The target is a DUF3168 domain-containing protein from Bacillales.

Target sequence: MIIQNKLASWNLQKAIYNRLSTDAALNEVIKGVFDNPNKDTPFPYVSIGEDTSTPFETKVTFGENITTVIHAWSRAEDGRREAKEILSLVMQALTKEPLEVEGFKPLQLSFLQSQVITDIDGVTQHGILRIRIYINN

Starting minibinder: MKAFLDEQFALLARYAEDPEALRRFEREARRLAEAEEYEEMLRLIDRHYEENFAPLEGSDPDAAENAKGIFETLRYNALREIKWRDEERARQ

The predicted pose of the binder on its target:
Amino acid sequence: MIIQNKLASWNLQKAIYNRLSTDAALNEVIKGVFDNPNKDTPFPYVSIGEDTSTPFETKVTFGENITTVIHAWSRAEDGRREAKEILSLVMQALTKEPLEVEGFKPLQLSFLQSQVITDIDGVTQHGILRIRIYINN
Amino acid sequence: MKAFLDEQFALLARYAEDPEALRRFEREARRLAEAEEYEEMLRLIDRHYEENFAPLEGSDPDAAENAKGIFETLRYNALREIKWRDEERARQ
């Protein structure tokens, strides 16, 4: 009872983490996938940002629309290119085969937006990928 | 599937250079989804990208990258439908 309002988000995050952490092509380019990076985290890397969830209830089941942000971080001299490459590899890793989310049926994956901006420090390139997943039990 | 296609085609319209070609693509994609012809949908998706969006890779790389993401999710959801159909058939 207490668990049900958090399960899809946690299990989705786990599934995304596992897919990105084990994809060979992506991991040849990045130092790792980190959920709590700090100033010592080696570049380039990927982090999985906060998600947002909008409940969708039917007479039969619970469903969720979960928007997830995935971040790429680069300090290479060609950092815009590197960040774009990392985001492309992230999308390929996520879309190469259906995601397995423990206890749930992954329903649909939607691309929303991809962009690269220069961080406020003027040197770090920040790739931002927004996706939506609709999950139904 | 309808809501997914509505969203992705609305996003794709931001980058399409030929609105009539996009409308034809959308109409055929919806027809194939209703018919559950997802293998043919994969072929349609790949052909349309190559004919209508791959040229943007040279002229507007940022637009091409966003369009590519949309096409990757169109592919993902068709593959997912095929997997579920095949799993259901194996269970009978």
């Amino acid at each position: 009872m207490i668990i049900q309002n958090k399960l899809a988000s946690w299990n989705l995050q786990k599934a995304i983490y596992n897919r990105l952490s084990t994809d060979a092509a992506l991991n040849e380019v990045i130092k790792g996938v980190f959920d709590n990076p700090n100033k010592d985290t080696p570049f380039p890397y990927v982090s999985i940002g906060e998600d947002t969830s909008t409940p969708f209830e039917t007479k039969v089941t619970f469903g969720e629309n979960i928007t997830t942000v995935i971040h790429a971080w680069s300090r290479a001299e060609d950092g815009r290119r590197e960040a774009k490459e990392i985001l492309s590899l992230v999308m390929q890793a996520l879309t190469k085969e259906p995601l397995e989310v423990e206890g749930f049926k992954p329903l649909q994956l939607s691309f929303l937006q991809s962009q690269v901006i220069t961080d406020i420090d003027g040197v770090t390139q920040h790739g931002i990928l927004r996706i939506r997943i609709y999950i139904n039990n | 599937m309808k809501a997914f296609l509505d969203e992705q085609f609305a996003l794709l319209a931001r980058y399409a250079e030929d609105p009539e070609a996009l409308r034809r693509f959308e109409r055929e994609a919806r027809r194939l989804a209703e018919a559950e012809e997802y293998e043919e949908m994969l072929r349609l998706i790949d052909r349309h990208y190559e004919e209508n969006f791959a040229p943007l890779e040279g002229s507007d790389p940022d637009a091409a990258e966003n369009a590519k993401g949309i096409f990757e999710t169109l592919r993902y959801n068709a593959l997912r439908e095929i997997k579920w159909r095949d799993e259901e058939r194996a269970r009978q």

All structures and binding outcomes here are computed predictions, and none was measured in an experiment.

Round 1. In the binder's first helix, Leu11 rests against target Leu112. What happens on mutating Leu11 to Trp?

Prediction: The variant is a poorer predicted binder than the starting design, which stays in place. It has no reliably modelled pose, so crowding by the bulky indole is only a possible cause.

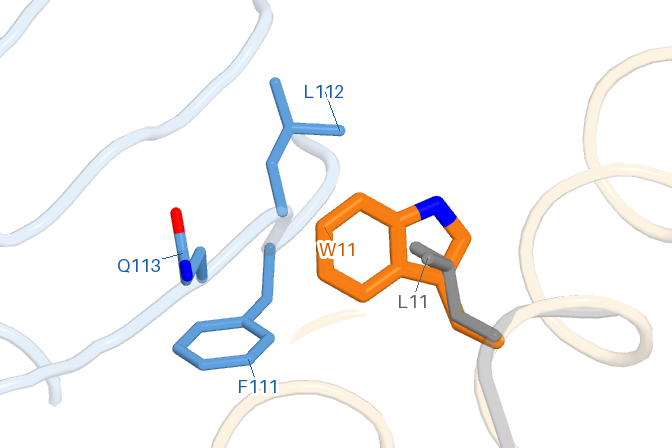
Leu11 to Trp overlaid on the earlier pose, with the old side chain gray, the new one orange, and target Phe111, Leu112 and Gln113 blue. Each close-up shows one of several predicted models, with close polar atoms joined by dashes; only those that persist from model to model count as bonds in the text.

Round 2. Asn77, in the binder's fourth helix, touches target Gln108 and hydrogen-bonds to the Leu109 backbone. How does Asn77 to Ser fare?

Prediction: Expected binding is about the same, and Asn77 stays. Serine might offer a hydrogen bond of its own, but the pose is too uncertain to tell.

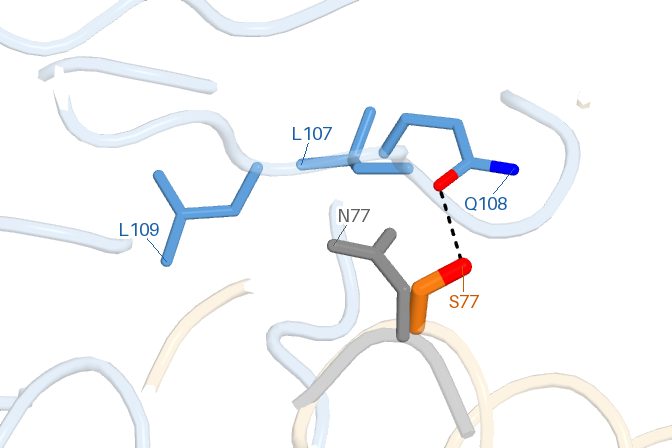
Asn77 to Ser beside target Leu107, Gln108 and Leu109.

Round 3. Binder Tyr76 lies against target Thr95, Glu97, Pro98 and Leu109 and hydrogen-bonds to the Leu99 backbone. What does Tyr76 to Phe do?

Prediction: The mutation is expected to hurt. No dependable pose emerges, but phenylalanine lacks the hydroxyl, which suggests that the backbone bond matters.

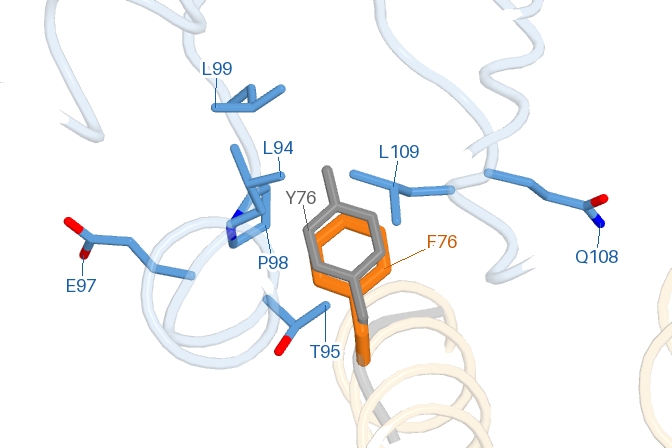
Tyr76 to Phe among target Thr95, Glu97, Pro98, Leu99 and Leu109.

Round 4. Binder Asp62 forms a salt bridge with target Lys84. What follows from Asp62 to Glu?

Prediction: This is expected to be a weaker binder, and its placement is uncertain. The charge is preserved, so the longer side chain may fit the site less well.

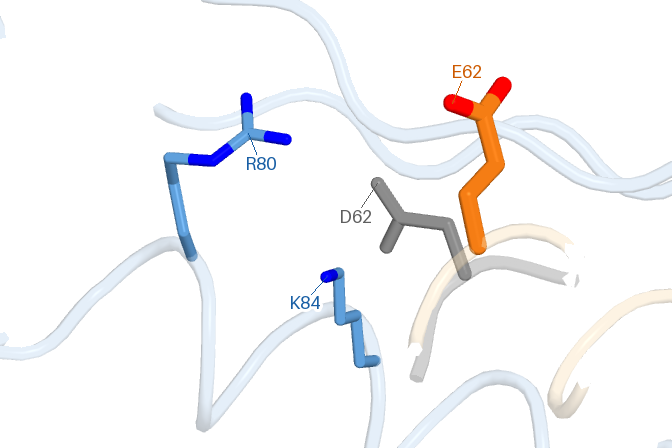
Asp62 to Glu near target Arg80 and Lys84.

Round 5. Binder Glu7 hydrogen-bonds to target Ser110 and forms a salt bridge with Arg132. What is the effect of Glu7 to Trp?

Prediction: The result is a poorer predicted binder. Its contacts are unresolved, but neutral tryptophan cannot keep the salt bridge, a likely cost.

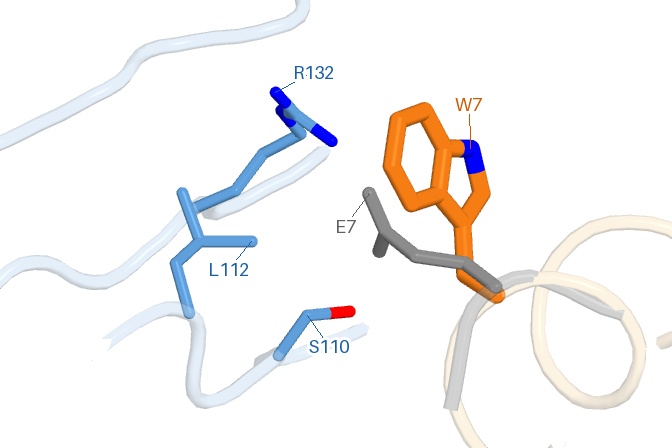
Glu7 to Trp overlaid on the earlier pose, by target Ser110, Leu112 and Arg132.

Round 6. Back at the contact with target Leu112, what about binder Leu11 to Glu?

Prediction: It is expected to hurt, and yields no trustworthy pose. Taken with tryptophan, this suggests a preference for a nonpolar side chain of moderate size.

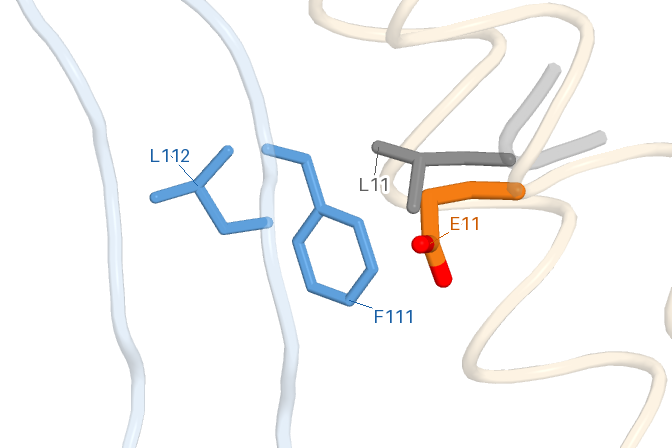
Leu11 to Glu beside target Phe111 and Leu112.

Round 7. Binder Asp62 pairs with target Lys84. How does Asp62 to Ala compare?

Prediction: Alanine gives a poorer predicted binder with no settled pose, so the start remains the best design so far. Both aspartate's charge and its length seem to count.

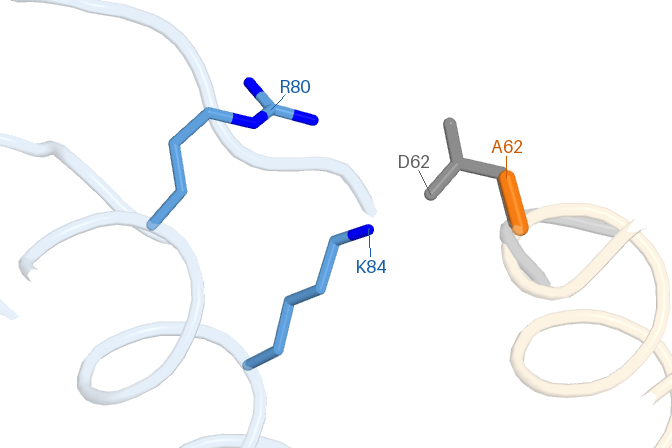
Asp62 to Ala overlaid on the earlier pose, near target Arg80 and Lys84.

Round 8. Binder Thr73 sits against a target strand at Leu109, Ser110 and Phe111. What comes of Thr73 to Ala?

Prediction: This is a far better predicted binder, and Ala73 is carried forward. Alanine touches the same residues, while binder Arg80 gains contact with target Pro98. The smaller side chain may let the helix settle against the strand, and alanine also favors helices more than threonine does.

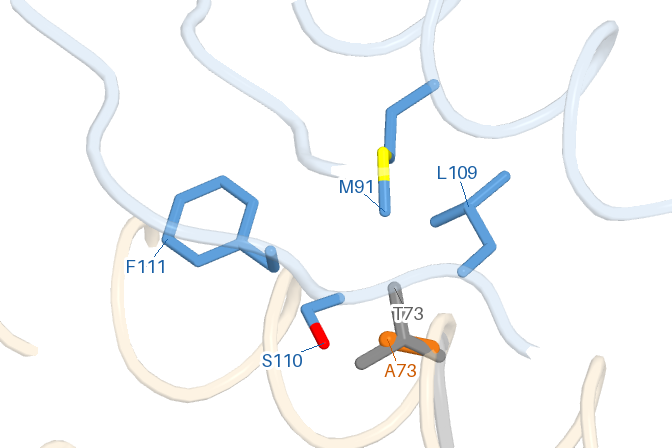
Thr73 to Ala facing target Met91, Leu109, Ser110 and Phe111.

Round 9. Binder Glu72 meets Met91 and Thr95 on a target helix. What does Glu72 to Tyr bring?

Prediction: The mutation is expected to help greatly and joins Ala73 in the best design so far. Tyrosine keeps those contacts and adds packing and a hydrogen bond with target Gln92. Its ring probably covers the nonpolar methionine better than a carboxylate can. Elsewhere, binder Gln8 loses a hydrogen bond to target Ser110, and binder Glu65 eases away from target Lys84.

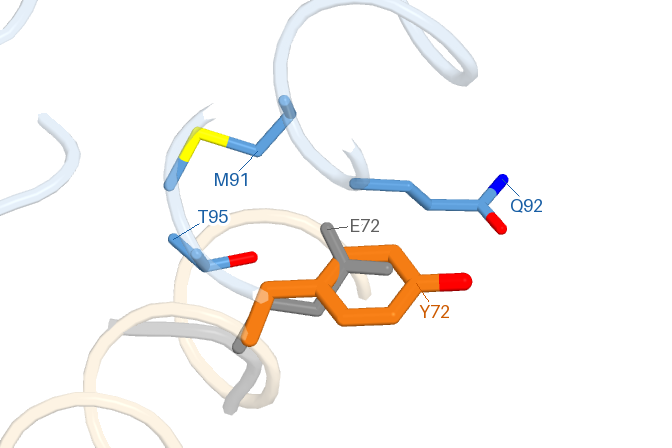
Glu72 to Tyr against target Met91, Gln92 and Thr95.

Round 10. Phe53, in the binder's third helix, has no consistent target contact. What about Phe53 to Tyr?

Prediction: Expected binding is essentially unchanged, so Phe53 stays. Some contacts shift along the target's Leu107 to Leu109 stretch, but tyrosine also stays off the interface, which probably explains the indifference.

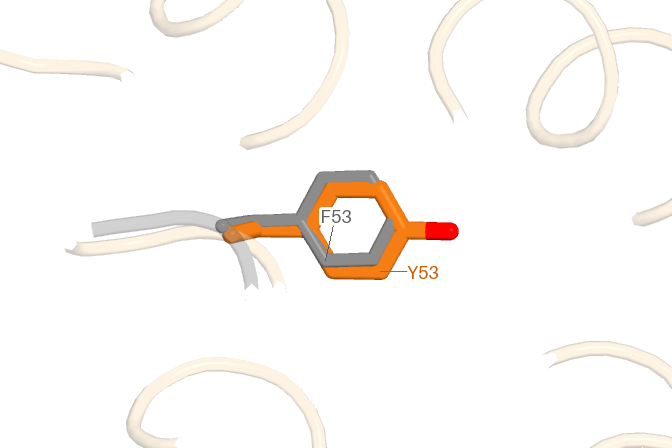
Phe53 to Tyr, with no target residue close enough to draw.

Round 11. Binder Asn77 still touches target Gln108 and bonds to the Leu109 backbone. How does Asn77 to Leu fare?

Prediction: It is expected to be a far weaker binder. Leucine only grazes Gln108, and its side chain cannot make the backbone bond, probably the main loss. Binder Ala73 and Tyr76 also lose contacts, and gains at binder Asp62 and Glu65 do not appear to compensate.

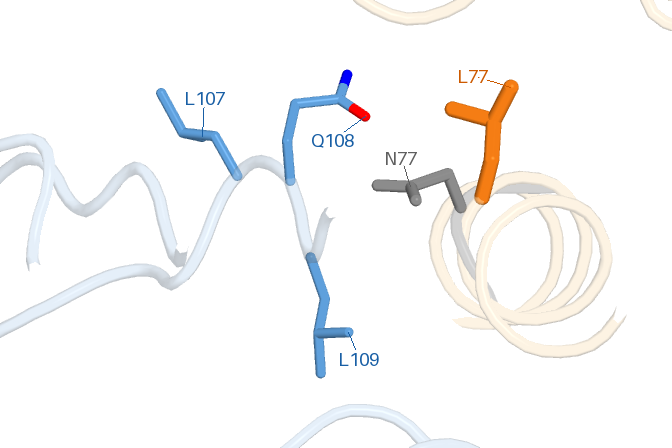
Asn77 to Leu beside target Leu107, Gln108 and Leu109.

Round 12. Binder Trp84 leans on target loop residues Lys105 and Leu107. What happens with Trp84 to Tyr?

Prediction: The variant is a poorer predicted binder. Tyrosine keeps Lys105 but trades Leu107 for Pro106. Although binder Glu65 and Arg80 gain contacts, the smaller ring may cover this loop less well.

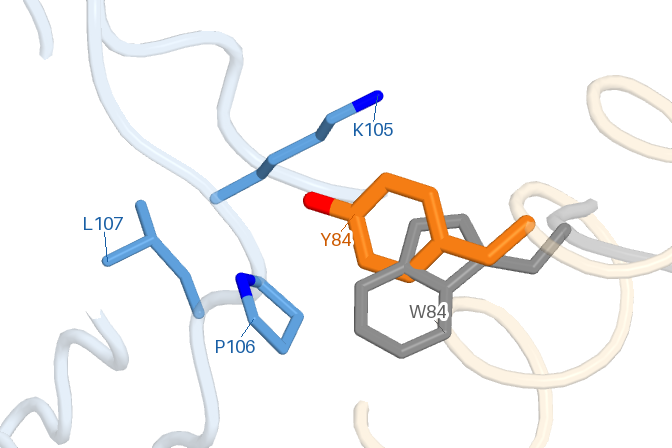
Trp84 to Tyr by target Lys105, Pro106 and Leu107.

Round 13. Binder Arg80 touches target Leu107 and hydrogen-bonds to its backbone. What does the charge reversal Arg80 to Glu do?

Prediction: Modelled binding holds about level, and Arg80 is retained. Glutamate keeps both interactions and also touches target Pro98 and Pro106, while binder Leu79 reaches Pro98. Positive charge seems dispensable here.

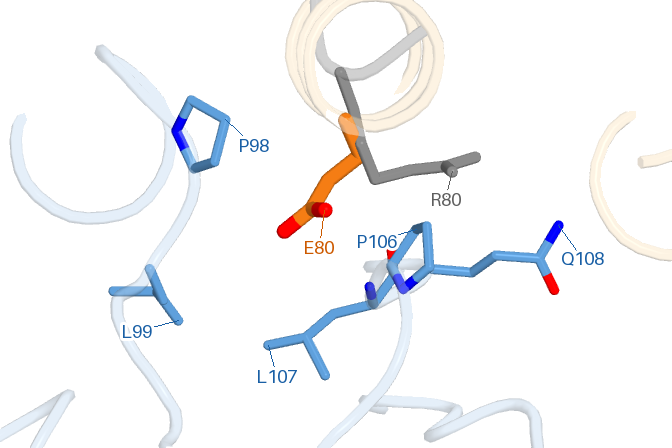
Arg80 to Glu near target Pro98, Pro106 and Leu107.

Round 14. At that same contact with target Leu107, what follows from binder Arg80 to Met?

Prediction: This mutation is expected to hurt. Methionine touches target Pro98 but gives up Leu107. Arginine and glutamate both keep the packing and backbone bond there, so their loss is the likely cause.

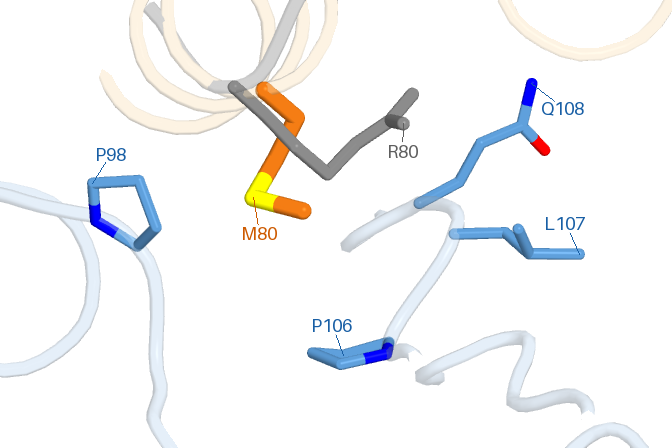
Arg80 to Met near target Pro98, Pro106 and Leu107.

Round 15. Binder Gln8 rests on target Ser110 and hydrogen-bonds to the Phe111 backbone. What is the effect of Gln8 to Asn?

Prediction: Asparagine makes a far poorer predicted binder. It scarcely reaches Ser110 and loses the bond, probably because its amide sits on a chain one carbon shorter.

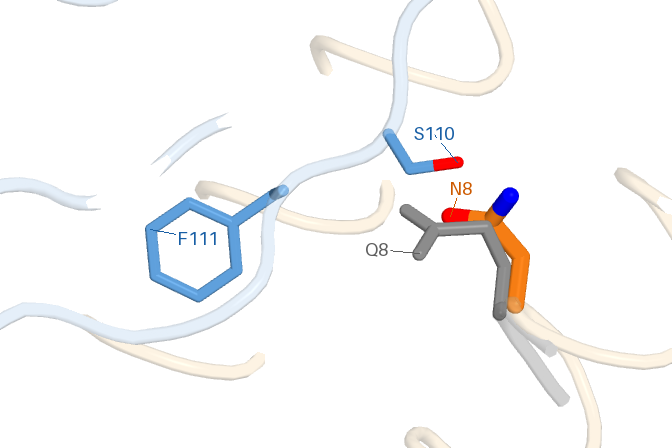
Gln8 to Asn beside target Ser110 and Phe111.

Round 16. With binder Asn77 touching target Gln108 and bonded to the Leu109 backbone, what comes of Asn77 to Val?

Prediction: This is expected to be a much weaker binder. Valine keeps Gln108 but lacks the bond. Binder Ala73 loses target Leu109, and binder Tyr76 trades target Glu97 for Gln108. Since serine was tolerated, albeit in an earlier design, the position seems to need polarity.

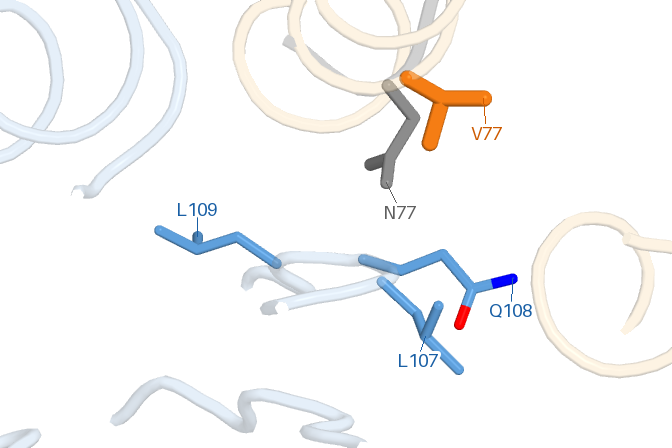
Asn77 to Val beside target Leu107, Gln108 and Leu109.

Round 17. Binder Glu65 lightly brushes target Lys84 and Ser88. How does Glu65 to Leu compare?

Prediction: It is a better predicted binder, and Leu65 is kept. Leucine nestles against target Lys84, Leu87 and Ser114, plausibly burying more nonpolar surface. Farther along, binder Tyr76 gains a bond to the target Leu107 backbone as binder Arg80 loses its own, and nearby packing shifts.

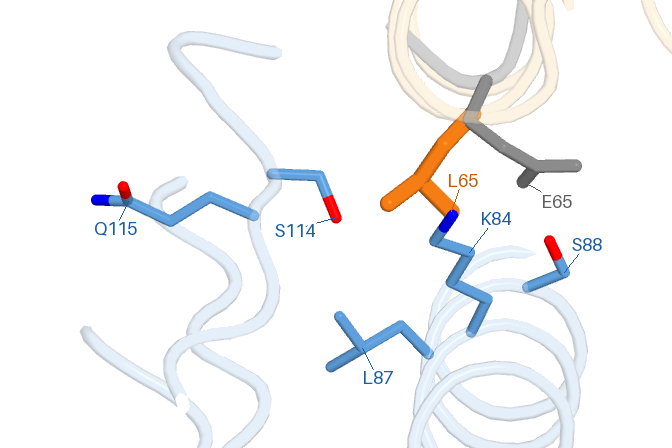
Glu65 to Leu among target Lys84, Leu87, Ser88 and Ser114.

The best design overall combines Thr73 to Ala, Glu72 to Tyr and Glu65 to Leu. It is a far better predicted binder than the start, with a confidently modelled interface.

Final sequence: MKAFLDEQFALLARYAEDPEALRRFEREARRLAEAEEYEEMLRLIDRHYEENFAPLEGSDPDAALNAKGIFYALRYNALREIKWRDEERARQ

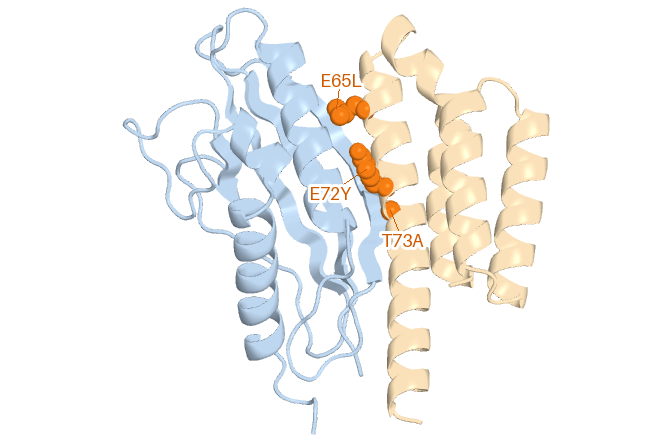
The final complex, with the target pale blue, the binder pale orange and the mutated side chains as orange spheres.

The predictions favor a binder whose fourth helix fits closely to the target, with a small alanine at position 73 against the strand around target Ser110. They also favor an aromatic ring at 72 over target Met91, Gln92 and Thr95, and a nonpolar leucine at 65 beside target Leu87. Binder Leu11 and Trp84 are preferred to the replacements tried.

Around this packing, the predictions favor polar groups that reach the target's backbone: binder Gln8 to target Phe111, binder Tyr76 to target Leu99, and binder Asn77 to target Leu109. Binder position 80 accepts arginine or glutamate, while binder Glu7 and Asp62 supply acidic partners for target Arg132 and Lys84. The changes to avoid are nonpolar side chains at 77 or 80, a shorter amide at 8, loss of the hydroxyl at 76, great bulk or negative charge at 11, and disturbance of the acids at 7 and 62.